# Refining a minibinder against a Streptosporangiaceae protein phosphatase

The binder covers a surface of loops and short strands on a protein phosphatase from Streptosporangiaceae. Valines, prolines and tryptophans make much of this surface greasy, while serines, a glutamine and an arginine offer polar partners.

Target sequence, possibly one domain of the protein: MIPCSASPDCPFADGHTDPCVVPVVEGFGWVPVPSEPWNEILDGLHQGGSWVTPAEAEFDAVLTLYASAQPISGRLEQRHWPILDAEMPDESELTAAMCWVHDQWRAGRRVLVRCQAGLNRSGLVVARTLIETGVEPGEAIRLIRARRSGYALCNPRFEAHLRAMTKPTDPEPQS

Starting binder, 71 residues: QRKYSIEEQLLIEKLNLIFLKKYFKMRKEGASPEKLKELVDKFKKIYDELEKIEGEEDRKEFLKDAIKKQQ

The two are predicted to dock like this:
Amino acid sequence: MIPCSASPDCPFADGHTDPCVVPVVEGFGWVPVPSEPWNEILDGLHQGGSWVTPAEAEFDAVLTLYASAQPISGRLEQRHWPILDAEMPDESELTAAMCWVHDQWRAGRRVLVRCQAGLNRSGLVVARTLIETGVEPGEAIRLIRARRSGYALCNPRFEAHLRAMTKPTDPEPQS
Amino acid sequence: QRKYSIEEQLLIEKLNLIFLKKYFKMRKEGASPEKLKELVDKFKKIYDELEKIEGEEDRKEFLKDAIKKQQ
């Protein structure tokens, strides 16, 4: 089979008549789901979906963001914080989830942040983690879209939230 | 853009997971592009029909039935 030339994430043969999507309905309609179960965004930090169960051979810590997930067996650290691909989640809970991811990652662990499709909810938490380390919001979004999928963070509420994050205005630096 | 209730979104999530597991299992097993398209088209029809339903309770009933049929 010659893979579709229109998108590297397309699961269909080249010349297919339907859009280059695997049709799931997240809160905002059809999105193309990447064929890779996860992708590395930065060294040791991964973003992924739900259809392959992660194992301790691949990861040391997993944050799972969709409600229907079963606990992962094995000796990995895991947290389950179900959120919806819809409105922004509670800020204090989002910060706690981000801090857990950041702490695992800064400890040198291999971290997976996963939701159902691996696009929006996981992208939100990964982006917040990158921003916590000093990455500019637009650059965090660009990196996630380059490494996971161009359709990552297509939830406009999540994207708007991230782009609105700026450093507090500081007094002019003394030279 | 229309928002589904929390209960509806959780049901949609269950249906999405059923689809994704079937799709990637079939792909791993070497299913033809035609067989993969058949599965995709079936779920597209389910989601298209869901979007035509105007009442929350009717949508929940539809989703529960679809989940049962696809499991």

The binder's first helix lies along this surface, and its second helix adds contacts near target Pro23 and Trp30. All structures and binding effects described here are predicted by computation, and none is measured. Each variant is compared with the parent sequence, the best design up to that point. Replacements always refer to the binder.

## 1. Ile6Thr + Lys37Met + Tyr47Asn

Ile6 rests on target Leu84, Lys37 grazes target Asp18, and Tyr47 lies against target Val25 and Trp30. The variant scores below the parent sequence and is dropped.

No reliable pose emerges. Trading two hydrophobic contacts for smaller polar side chains may be the cost, but the three replacements cannot be separated.

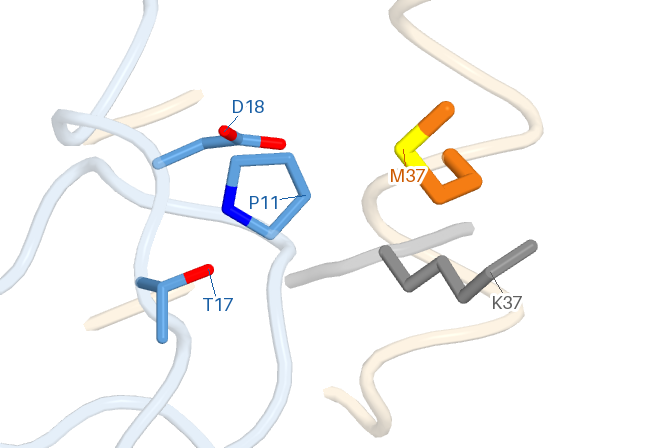
Lys37Met near target Pro11, Thr17 and Asp18, with the old side chain in gray, the new one in orange and target residues in blue. In every panel, a dashed line is a polar contact in that particular model; some don't hold up in repeat predictions, and the text doesn't count them.

## 2. Lys44Arg

Lys44, on the second helix, leans on target Pro23 and Trp30. Computed binding is about level, so lysine stays.

Arginine keeps the Trp30 contact, while binder Tyr47 picks up Pro23. Both residues have a long aliphatic stem, which probably serves equally well against the tryptophan ring.

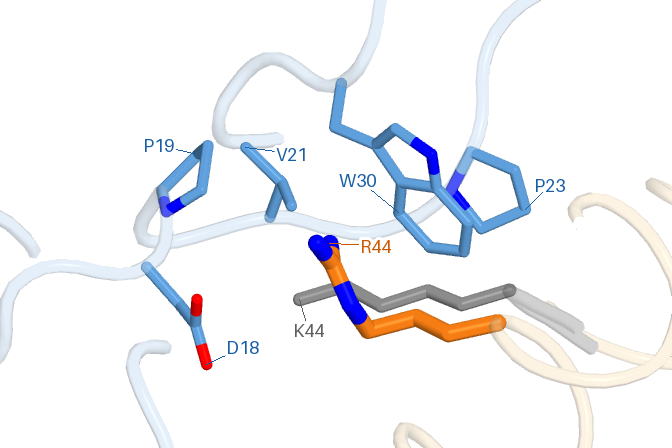
Lys44Arg with target Val21, Pro23 and Trp30.

## 3. Leu17Gln

Leu17, on the first helix, only brushes target Ser50, Tyr66, Ser68 and Gln116. The variant comes out ahead in the prediction and becomes the parent sequence.

Gln17 hydrogen-bonds to Ser50 and Gln116 and packs against the latter. An amide can donate and accept hydrogen bonds, which likely suits this polar patch better than a hydrocarbon does. The pose also shifts, bringing binder Phe19 and Val40 onto target Trp30. Binder Asn16 loses its hydrogen bond to Gln116, and binder Leu20 and Phe24 leave target Trp51 and Ser35, respectively.

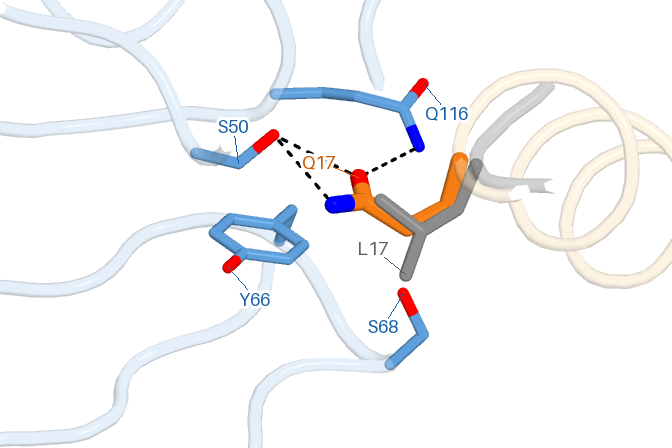
Leu17Gln with target Ser50, Tyr66, Ser68 and Gln116.

## 4. Phe19Leu + Leu36Ile + Glu51Lys

Phe19 sits against target Val21 and Trp30, Leu36 meets target Pro11, and Glu51 has no lasting contact. Computed binding goes up, and all three replacements enter the parent sequence.

Leu19 holds on to Trp30, Ile36 skims target Pro19, and Lys51 has no steady partner. In the shifted pose, binder Lys3 forms a salt bridge with target Glu87, while binder Val40 leaves target Phe12. The binder may settle better overall, but no single replacement can take the credit.

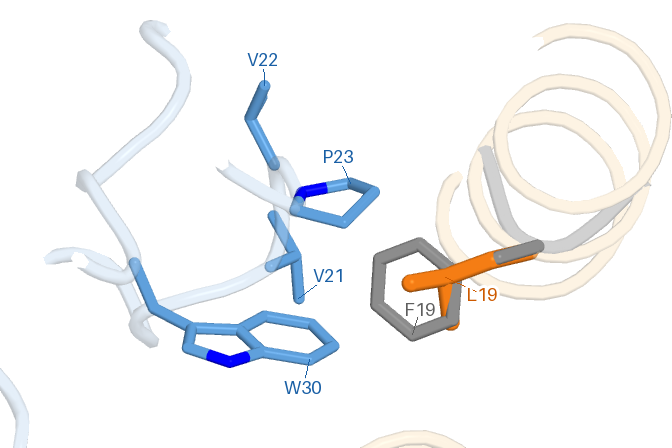
Phe19Leu with target Val21, Val22, Pro23 and Trp30.

## 5. Arg27Tyr + Val40Tyr + Lys51Asn

Arg27 lightly touches target Asp18 and Ser35, Val40 rests on target Val21, and Lys51 has no regular partner. This variant scores far below the parent sequence and is discarded.

Tyr40 reaches target Phe12, Asp18 and Trp30, Tyr27 grazes target Asp9, and Asn51 makes no steady contact. Binder Tyr23 loses Val21. The bulky ring at position 40 may crowd the interface, though the other replacements could contribute. New contacts do not guarantee a better design.

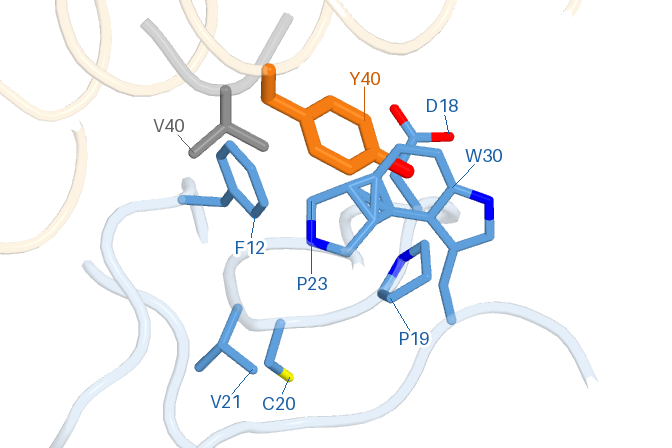
Val40Tyr with target Phe12, Asp18, Val21 and Trp30.

## 6. Leu20Arg

Leu20, on the first helix, packs against target Gln116. The variant comes out far behind in the prediction, and leucine is retained.

The binder has no dependable placement. Position 20 lies near target valines and Trp51, where a long, charged side chain is probably hard to fit and costly to strip of water.

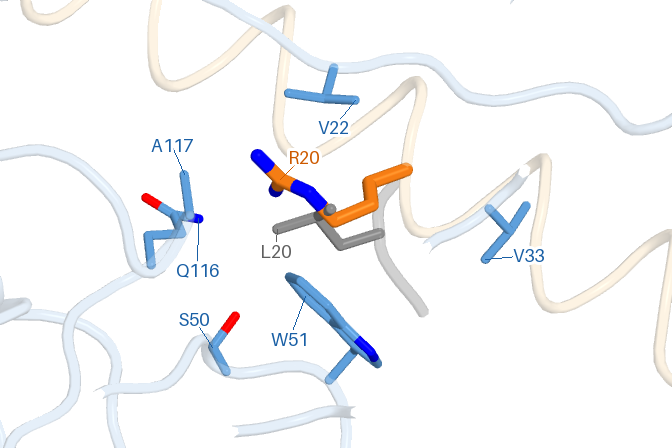
Leu20Arg with target Val22, Val33, Trp51 and Gln116.

## 7. Gln1Lys + Glu13Gln + Leu20Glu

Gln1 brushes target Glu26 and Gly27, and Leu20 rests on target Gln116. Glu13 packs against target Tyr66 and Gln116, hydrogen-bonds to the backbone of target Ala67 and forms a salt bridge with target Arg121. Its own backbone hydrogen-bonds to Gln116. Computed binding goes down sharply, and the parent sequence stands.

No convincing pose is found. Glutamine cannot form the salt bridge, and Glu20 brings charge into largely hydrophobic surroundings. Either could explain the loss.

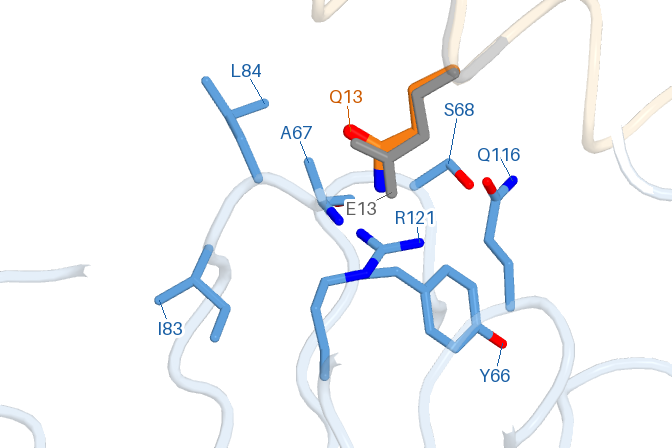
Glu13Gln, laid onto the parent's pose, with target Tyr66, Ala67, Gln116 and Arg121.

## 8. Leu20Ser + Phe43Leu + Tyr47Ile

Leu20 contacts target Gln116, Phe43 just reaches target Trp30, and Tyr47 covers target Pro23 and Trp30. The variant scores far below the parent sequence and is set aside.

Its pose is too uncertain to interpret. Serine is uncharged, so if position 20 is responsible, lost hydrophobic bulk may matter as well as added charge. Removing both aromatic rings near Trp30 is another plausible cause.

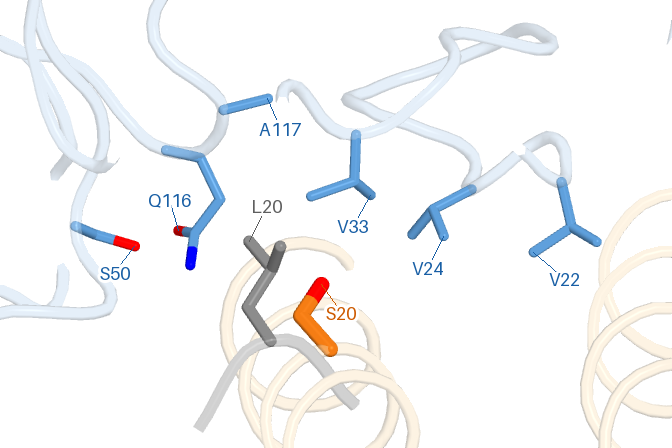
Leu20Ser with target Val22, Val24, Val33 and Gln116.

## 9. Gln17Ala

Gln17 hydrogen-bonds to target Ser50 and Gln116. Computed binding goes down by a wide margin, so glutamine stays.

Alanine makes only glancing contact with Gln116. The pose shifts, and binder Leu19, Tyr23 and Pro33 meet target Pro23, Val22 and Met1, respectively. This added packing apparently cannot make up for the missing amide.

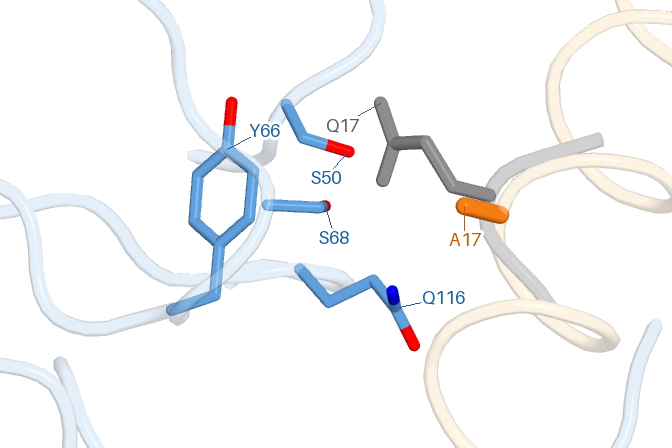
Gln17Ala with target Ser50, Tyr66, Ser68 and Gln116.

## 10. Lys3His + Glu13Trp + Tyr23Phe

Lys3 pairs with target Glu87, Glu13 engages target Tyr66, Ala67, Gln116 and Arg121, and Tyr23 lies on target Pro19 and Val21. The variant comes out far behind in the prediction and is not kept.

No trustworthy pose results. A large neutral ring in place of the carboxylate beside Arg121 is the likeliest cause, although the accompanying replacements leave this unproven.

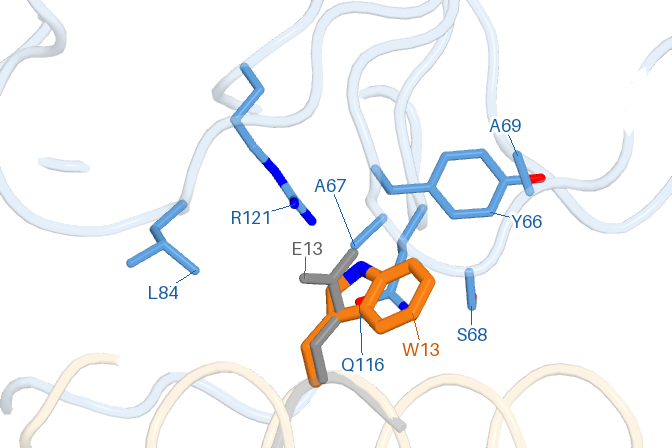
Glu13Trp, laid onto the parent's pose, with target Tyr66, Ala67, Gln116 and Arg121.

## 11. Gln17Leu

The amide of Gln17 links target Ser50 and Gln116. The variant scores far below the parent sequence, which is left unchanged.

Leucine only skims these residues and target Tyr66 and Ser68, and binder Glu13 stops packing on Gln116. Since leucine is close to glutamine in size, this result and the alanine result together suggest that hydrogen bonding matters more than volume here.

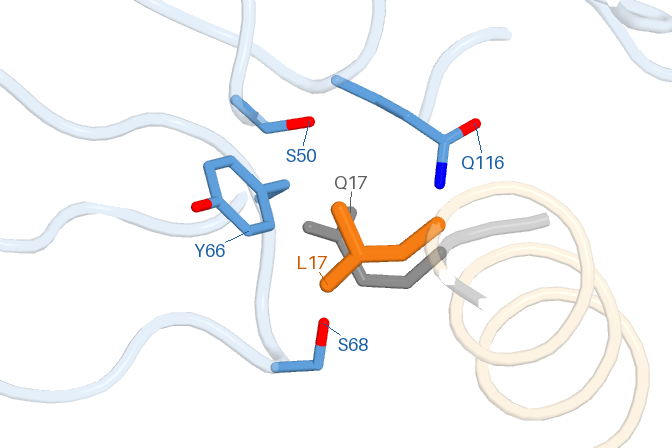
Gln17Leu with target Ser50, Tyr66, Ser68 and Gln116.

## 12. Asn16Ala

Asn16 rests against target Pro23. Computed binding goes down, and asparagine is kept.

Ala16 only grazes target Gln116, and the pose moves. Binder Glu13 loses its packing on target Tyr66 and its hydrogen bond to the target Ala67 backbone, while the bridge from binder Lys3 to target Glu87 breaks. Asn16 may help position the helix for these other contacts.

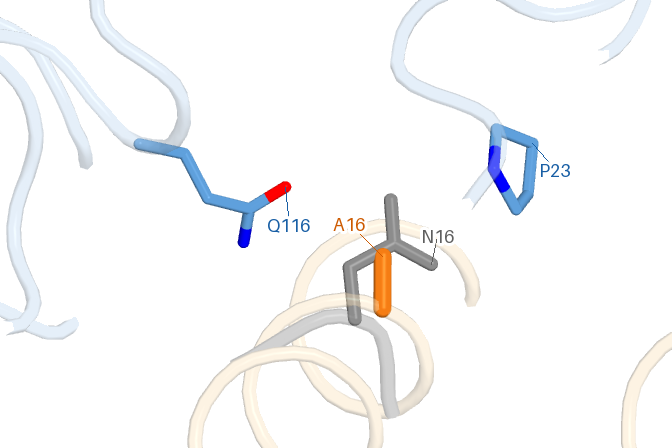
Asn16Ala with target Pro23 and Gln116.

## 13. Tyr4Phe

Tyr4, in the binder's opening loop, has no consistent contact with the target. The variant scores about level with the parent sequence, so tyrosine remains.

Phenylalanine finds no steady partner either, though binder Leu19 gains target Pro23. The hydroxyl seems to contribute little.

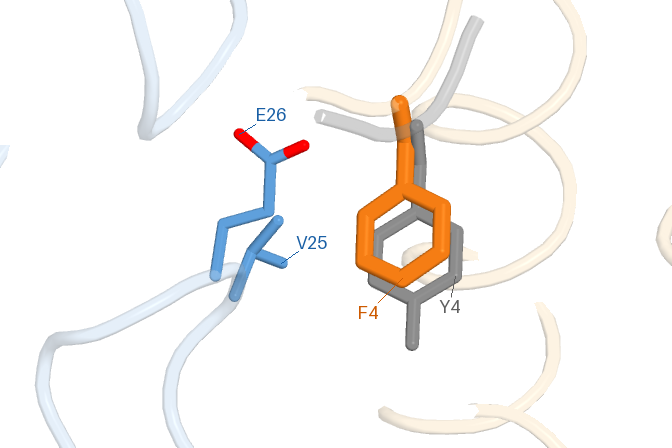
Tyr4Phe with target Val25 and Glu26.

## 14. Lys3Arg

Lys3 forms a salt bridge with target Glu87. The two designs come out roughly even in the prediction, and lysine stays.

Arg3 makes no lasting contact, the pose shifts, and binder Leu19 meets target Pro23. The bridge appears dispensable, perhaps because water competes well for charges on a flexible loop.

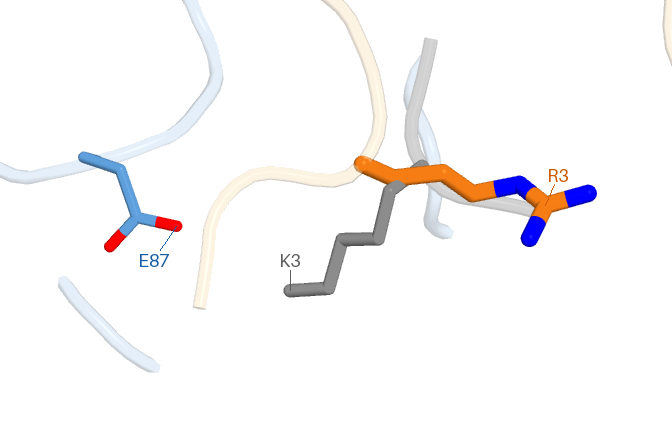
Lys3Arg with target Glu87.

## 15. Lys21Asp

Lys21, on the first helix, has no steady partner on the target. Computed binding goes up, and Asp21 joins the parent sequence.

Aspartate has no steady partner either, so the contacts do not explain the gain. An effect of reversing the charge on this lysine-rich binder is possible but speculative.

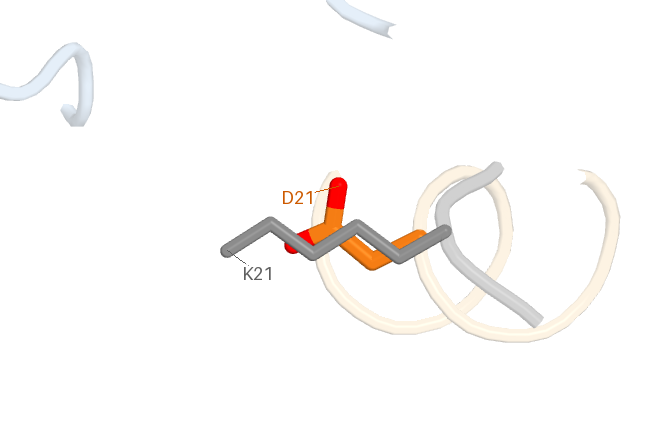
Lys21Asp, with no target residue close enough to be drawn.

## 16. Gln17Leu

In the parent sequence carrying Asp21, Gln17 hydrogen-bonds to target Ser50 and Gln116 and packs on the latter. The variant comes out far behind in the prediction, and glutamine is retained.

Leucine still packs on Gln116 but forms neither hydrogen bond, further suggesting that packing alone is not enough here.

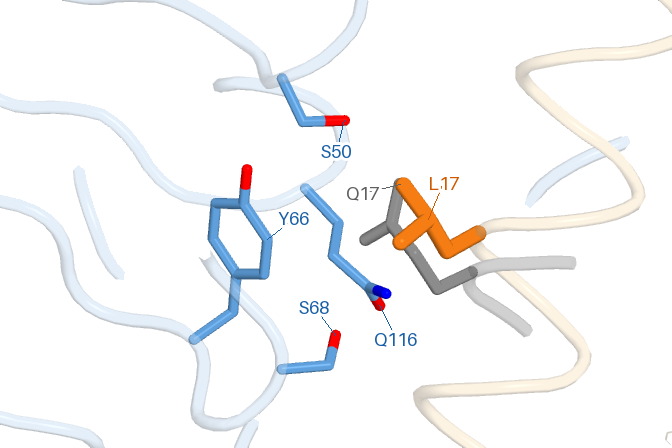
Gln17Leu with target Ser50, Tyr66, Ser68 and Gln116.

## 17. Lys51Arg

Lys51, on the second helix, makes no persistent contact with the target. Computed binding is essentially unchanged, and lysine stays.

Arginine also lacks a steady partner, so exchanging one positive side chain for another probably alters little.

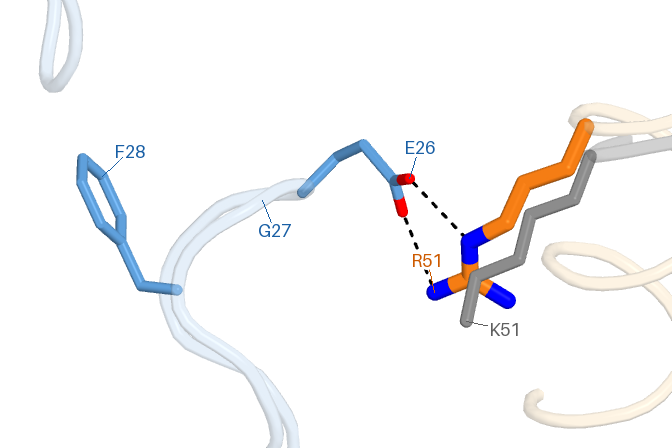
Lys51Arg with target Glu26, Gly27 and Phe28.

## The final design

The best design is variant 15, which carries Leu17Gln + Phe19Leu + Lys21Asp + Leu36Ile + Glu51Lys. It scores far above the starting binder, and its interface is predicted with confidence.

Final sequence: QRKYSIEEQLLIEKLNQILLDKYFKMRKEGASPEKIKELVDKFKKIYDELKKIEGEEDRKEFLKDAIKKQQ

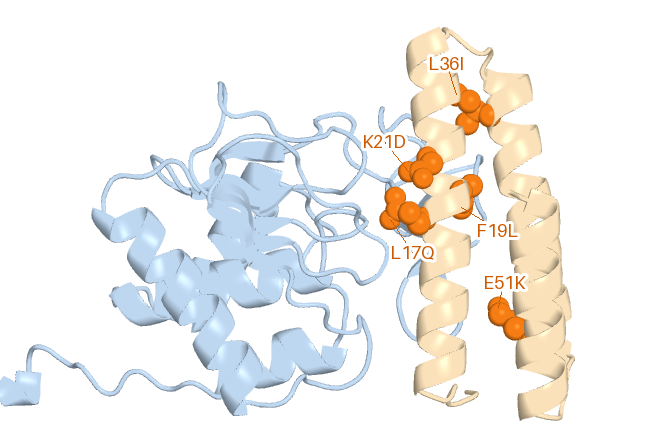
The final complex, with the target in pale blue, the binder in pale orange and side chains that differ from the start as orange spheres.

## What this target wants from a binder

The predictions favor a polar center on the first helix. Binder position 17 has the clearest preference: a glutamine that hydrogen-bonds to target Ser50 and Gln116, where alanine and leucine fall well short. Asn16 appears to help seat the helix. Glu13 supplies a carboxylate for target Arg121 and the Ala67 backbone and looks worth preserving, although it is never replaced alone.

Around this center, the models favor hydrophobic packing. Binder Leu20 lies on target Val33 and Gln116, and every variant with a charged or small polar residue there loses a reliable pose, though only arginine is tested alone. Binder Ile6, Gln9 and Leu10 cover target Leu84, while binder Tyr23 and Phe24 cover the patch of target Pro19, Val21, Val33 and Trp51. Binder Leu19, Val40, Lys44 and Tyr47 surround target Trp30. Evidence from combined replacements argues for caution about enlarging Val40 or removing the ring of Tyr47.

The predictions tolerate conservative replacements at binder positions 3, 4, 44 and 51, and prefer aspartate to lysine at position 21 for reasons the contacts do not reveal. Above all, they argue against removing the central hydrogen bonds or placing charge at position 20.